# Substitutions in a helical minibinder against a Streptomyces DUF6197 protein

The site on this DUF6197 family protein from Streptomyces posed a mixed chemical problem. Leucines and a tyrosine lay on a helical surface among acidic side chains, with a stretch of strand nearby. A binder had to cover the nonpolar patch while accommodating carboxylates, which are costly to bury without a partner.

Target sequence: MSETADILRYAARIISERGLHTGPHFAHADGSLDICAAIYLAAYGKQPAEFETDEDYSTTLIELSYEARQAIKALSASLPTEPPTVESAPGYEEPSHLEHVSRWASTGQFPDEQPPTAAEVTDHLVRTADALDSPPQSLAA

Starting binder, 63 residues: LVRRLIMRVAKLHDRYAPGSSRLRQMVEDAARAFDAGGDDDAIIEALKETLALVMEVKRAAEQ

All structures and binding outcomes here were computational predictions, and none was measured in an assay. Each step modified the running best and was compared with it. Substitutions always refer to the binder, and target residues are identified as such.

## Step 1: R8->Q, F34->Y, R59->Y

In helix 1, R8 formed a salt bridge with target D56 and lay against target T60. R59, in helix 3, paired with target E50, while F34, in helix 2, had no stable target contact. With these substitutions, predicted binding rose, and the variant became the running best.

Q8 kept only the T60 contact, and binder K11 now lay against target D56. Y59 both contacted and hydrogen-bonded to target E50, while Y34 stayed off the interface. Neutral polar groups could apparently replace these two salt bridges, although no substitution could be credited individually.

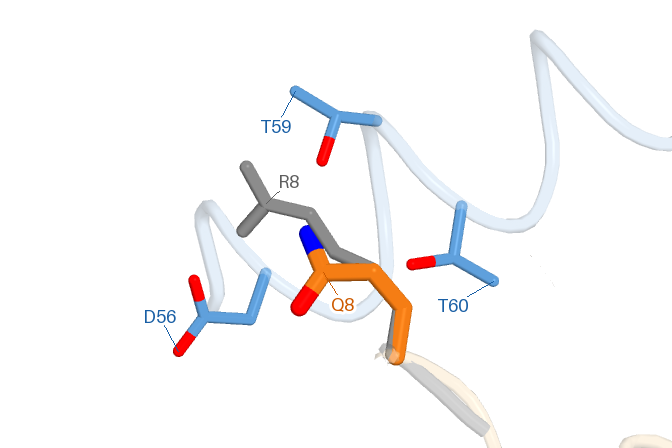
R8->Q near target D56, T59 and T60, with the old side chain gray, the new one orange and target residues blue. Throughout, dashed lines are the polar contacts of just the one model drawn; only those that persist from model to model count as bonds in the text.

## Step 2: H13->F, V27->I, V54->T

H13, V27 and V54, in helices 1, 2 and 3 respectively, made no persistent contact with the target. The variant was predicted to be an improved binder and was carried forward.

The new residues also stayed off the interface. Binder L51 picked up target L61, while K11 and Y16 lost nonpolar contact with target D56 and D54, respectively. These shifts did not clearly explain the gain, which may have involved the binder's internal packing.

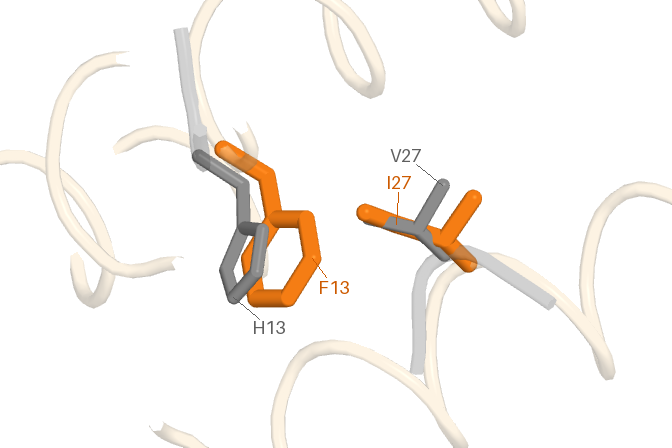
H13->F and V27->I, with no target residue close enough to be drawn.

## Step 3: L12->H, I44->M, M55->V

L12, in helix 1, rested on target D56, Y57 and T60. In helix 3, I44 touched target L64, and M55 touched target E50 and Y57. The variant showed a large loss in predicted affinity and was dropped.

M44 additionally reached target R69, but H12 lost target T60 and V55 lost target E50. Despite some new contacts elsewhere, the salt bridges from binder R15 to target D54 and binder K58 to target E50 disappeared. A polar ring and a shorter side chain may have fitted poorly around target Y57.

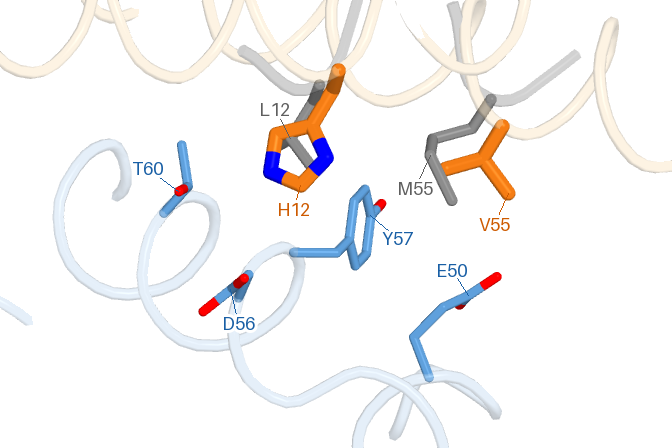
L12->H and M55->V with target E50, D56, Y57 and T60.

## Step 4: L1->M

The N-terminal L1 lay against target R69 and hydrogen-bonded through its backbone to target E94. Computed binding went up, and M1 entered the running best.

Methionine made the same contacts, so they did not explain the gain. Its flexible, unbranched chain may have settled more easily along the arginine.

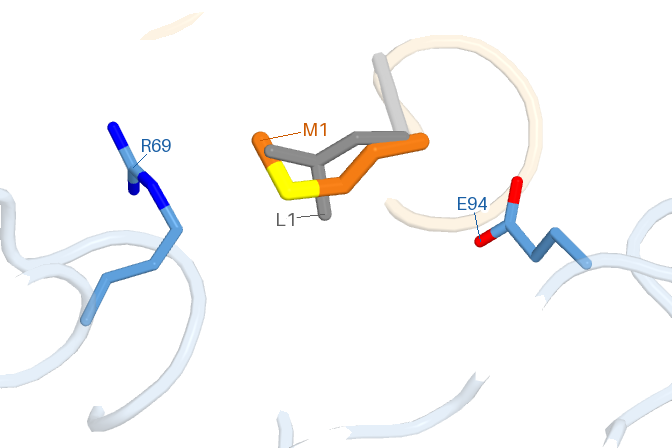
L1->M with target R69 and E94.

## Step 5: L47->F, L51->T, K58->H

Along helix 3, L47 touched target L64, L51 spanned target Y57, L61 and L64, and K58 paired with target E50. Swapped into the running best, these changes severely impaired predicted binding and were discarded.

F47 only grazed L64, T51 retained just Y57, and H58 had no stable partner. Reduced nonpolar coverage and the missing salt bridge probably both contributed.

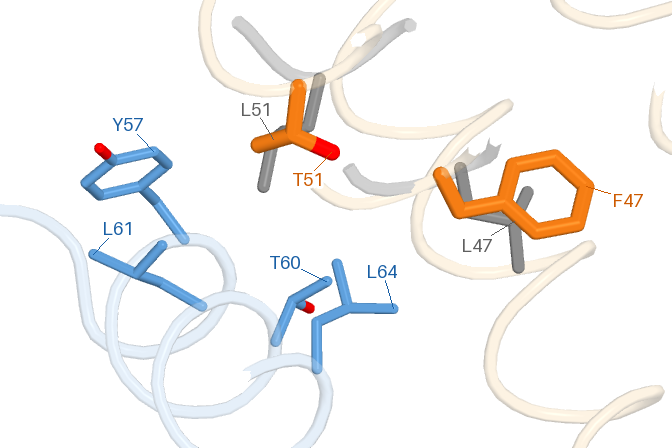
L51->T and L47->F with target Y57, T60, L61 and L64.

## Step 6: R3->G, R4->T, R15->I

In helix 1, R3 touched target A89. R4 paired with target E63 and E94 while lying on target V86 and S88, and R15 bridged target D54 and D56. Predicted binding dropped, so the running best stood.

G3 and I15 had no lasting target contact. T4 hydrogen-bonded to target S88 and E94, and binder Q8 to target T60 and E63, but binder K58 lost its salt bridge. Neutral hydrogen bonds apparently did not make up for the charge pairing lost on this acidic surface.

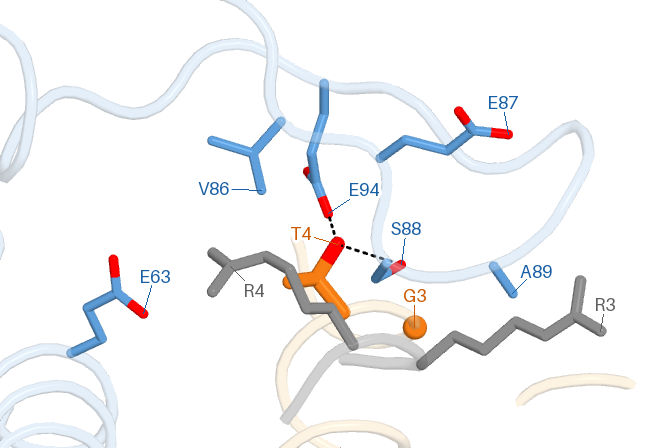
R4->T and R3->G with target E63, V86, E87, S88, A89 and E94.

## Step 7: Y16->R

Y16, in helix 1, hydrogen-bonded to the loop residue D54 of the target. The variant was predicted to be a strongly impaired binder and was not kept.

Despite its complementary charge, R16 found no stable partner. Binder K58 and Y59 also lost their polar links to target E50. The rigid ring may have placed its hydroxyl precisely and helped seat this end of the binder.

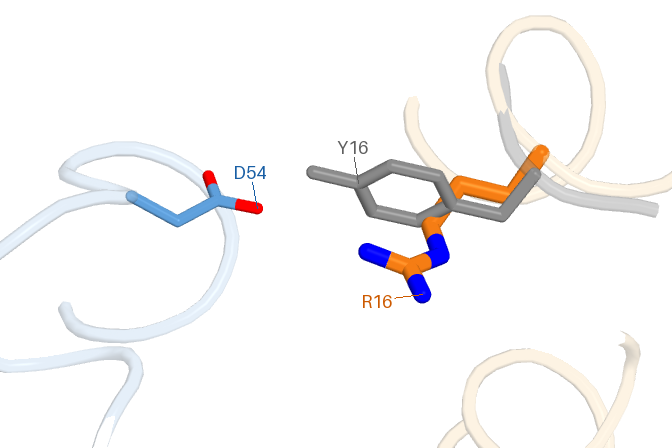
Y16->R with target D54.

## Step 8: R15->V, L51->Y, M55->Q

R15 paired with target D54 and D56, L51 covered target Y57, L61 and L64, and M55 touched target E50 and Y57. The computed result was a large loss in affinity, and the variant was set aside.

The binder could not be placed reliably, so new contacts could not be assigned. Removing a charge while adding polar groups over the nonpolar patch was a plausible cause.

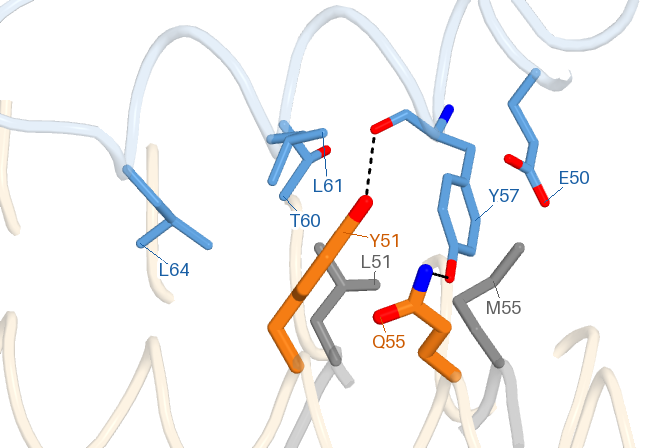
L51->Y and M55->Q with target E50, Y57, T60, L61 and L64.

## Step 9: L12->W

L12 sat against target D56, Y57 and T60. Predicted binding went down sharply, and leucine was retained.

W12 touched the same residues, but binder R15 lost its salt bridge to target D54 and binder R4 left target V86. Binder D41 newly reached target Y66 and R69, suggesting that the binder had shifted. Together with H12 in step 3, this hinted that the position suited leucine's shape better than a flat ring.

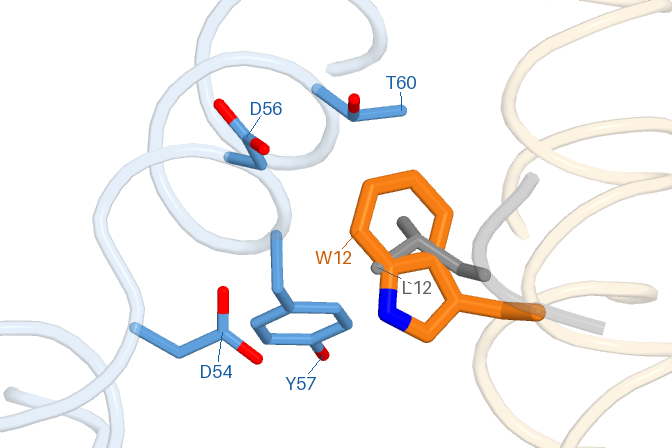
L12->W with target D54, D56, Y57 and T60.

## Step 10: R15->K, R32->E, A61->N

R15 bridged target D54 and D56, whereas R32 in helix 2 and A61 in helix 3 had no regular target contact. Introduced into the running best, the changes left predicted binding about the same and were not adopted.

K15 paired with D54 alone, E32 and N61 stayed off the interface, and binder Q8 hydrogen-bonded to target T60. Preserving the positive charge at position 15 may have been enough.

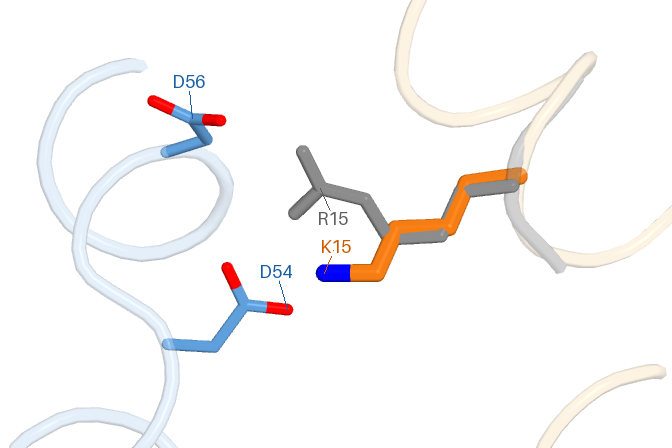
R15->K with target D54 and D56.

## Step 11: L5->K

L5, in helix 1, touched target L64. With lysine there, predicted binding stayed roughly level, and the running best was unchanged.

K5 lay against target E63 and L64, but its charge approached that of target R69. Binder M1 moved from target R69 to E94, and R3 left target A89. Lysine's aliphatic stem probably stood in for leucine, with gains and penalties roughly cancelling.

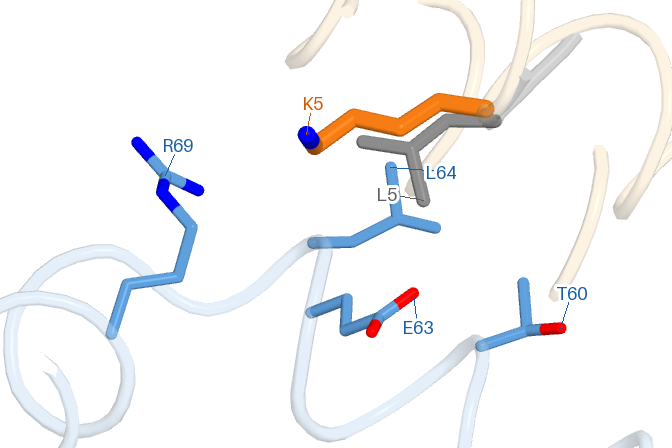
L5->K with target T60, E63, L64 and R69.

## Step 12: Q8->Y, L51->F, M55->R

Q8 touched target T60, L51 covered target Y57, L61 and L64, and M55 lay on target E50 and Y57. The model rated this variant a much poorer binder, and it was dropped.

Y8 kept T60, and F51 added it to the leucine's contacts. R55 touched only Y57 and formed no salt bridge with E50. Binder I44 lost target L64, and R4 lost target V86. The bulkier residues may have disturbed the fit despite the wider reach of F51.

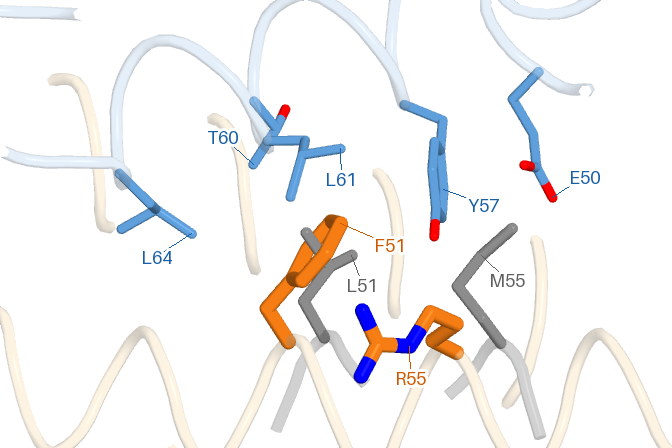
L51->F and M55->R with target E50, Y57, T60, L61 and L64.

## Step 13: V9->P, K11->M, Y16->L

In helix 1, V9 lightly brushed target T60 and L64, K11 paired with target D56, and Y16 hydrogen-bonded to target D54. Predicted affinity suffered a large loss, and none of the changes was kept.

No dependable binding arrangement emerged. Proline could have distorted the helix, and the other substitutions removed partners for both aspartates, but these effects could not be separated.

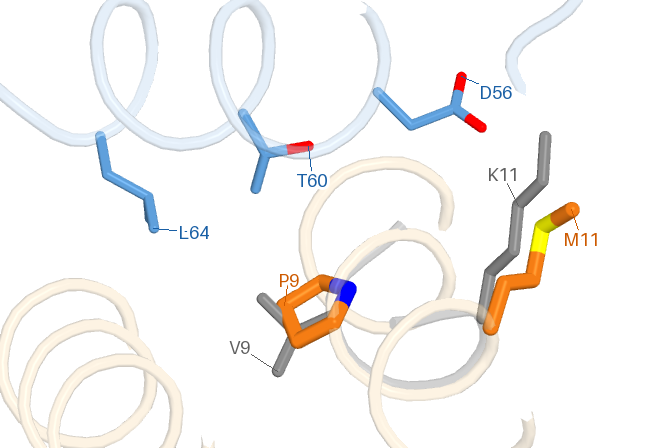
K11->M and V9->P, overlaid on the earlier design's pose, with target D56, T60 and L64.

## Step 14: L47->Y, L51->M, K58->S

L47 touched target L64, L51 spanned target Y57, L61 and L64, and K58 paired with target E50. Computed binding went down steeply, leaving the running best in place.

M51 preserved the leucine's contacts and added target T60, while binder K48 reached target S65. However, Y47 made only marginal contact with L64, and S58 had no stable partner. As in step 5, a ring at 47 and loss of the charge at 58 accompanied the decline, so position 51 was not necessarily responsible.

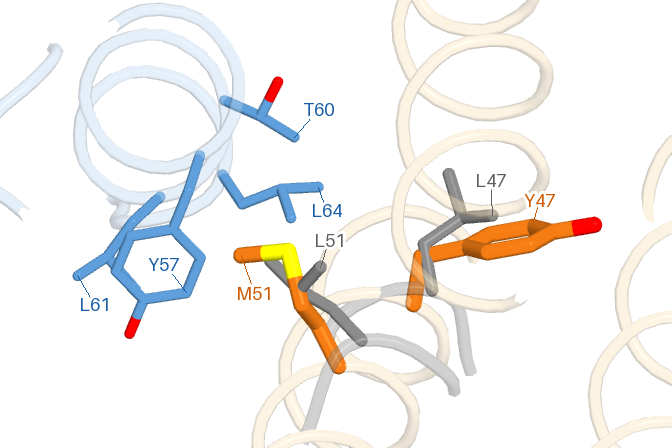
L51->M and L47->Y with target Y57, T60, L61 and L64.

## Step 15: L5->K, R15->H, M55->A

L5 touched target L64, R15 bridged target D54 and D56, and M55 lay on target E50 and Y57. Placed in the running best, the changes greatly weakened predicted binding and were discarded.

The position of the binder was too uncertain to assign contacts. Since L5->K alone had been roughly neutral, the likelier causes were the mostly uncharged H15, the small A55, or their combination.

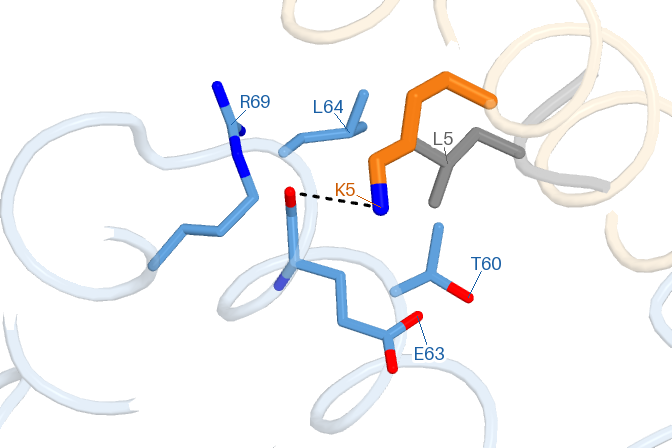
L5->K with target T60, E63, L64 and R69.

## Step 16: R3->K, K58->R, Y59->V

R3 touched target A89, while K58 and Y59 engaged target E50 by a salt bridge and a hydrogen bond, respectively. Predicted binding fell, and the variant was not adopted.

K3 and R58 preserved their predecessors' contacts, but V59 no longer held E50. Loss of the tyrosine was therefore the likeliest cause, though it was not tested alone.

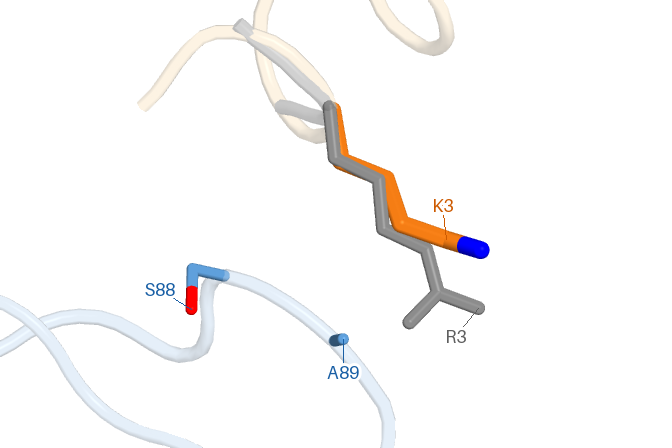
R3->K with target S88 and A89.

## The final design

The best design was that of step 4, carrying L1->M, R8->Q, H13->F, V27->I, F34->Y, V54->T and R59->Y. It was predicted to bind far better than the starting design, with a confidently modelled interface.

Final sequence: MVRRLIMQVAKLFDRYAPGSSRLRQMIEDAARAYDAGGDDDAIIEALKETLALTMEVKYAAEQ

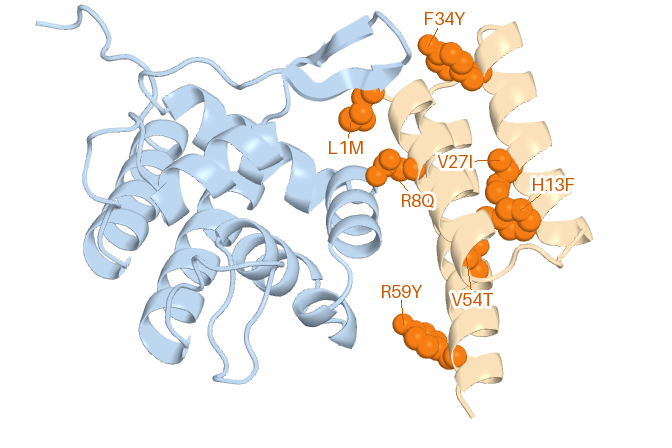
The final complex, with the target pale blue, the binder pale orange and side chains that differ from the start as orange spheres.

## What the predictions favored

The predictions favored an aliphatic center, with binder L12, I44, L47, L51 and M55 covering the target surface formed by Y57, T60, L61 and L64. Around it, they favored partners for the carboxylates: binder R4 for target E63 and E94, binder K11 and Y16 with arginine or lysine at 15 for target D54 and D56, and binder K58 and Y59 for target E50. Methionine was preferred to leucine at position 1, while position 5 accepted leucine or lysine.

The clearest changes to avoid, each tested alone, were tryptophan at 12 and arginine at 16, so added bulk or positive charge was no guarantee of better predicted binding. Evidence from combined substitutions was less direct. It argued against rings at 47, replacing L51 or M55, removing the charge at 4, 15 or 58, valine at 59, and proline within helix 1.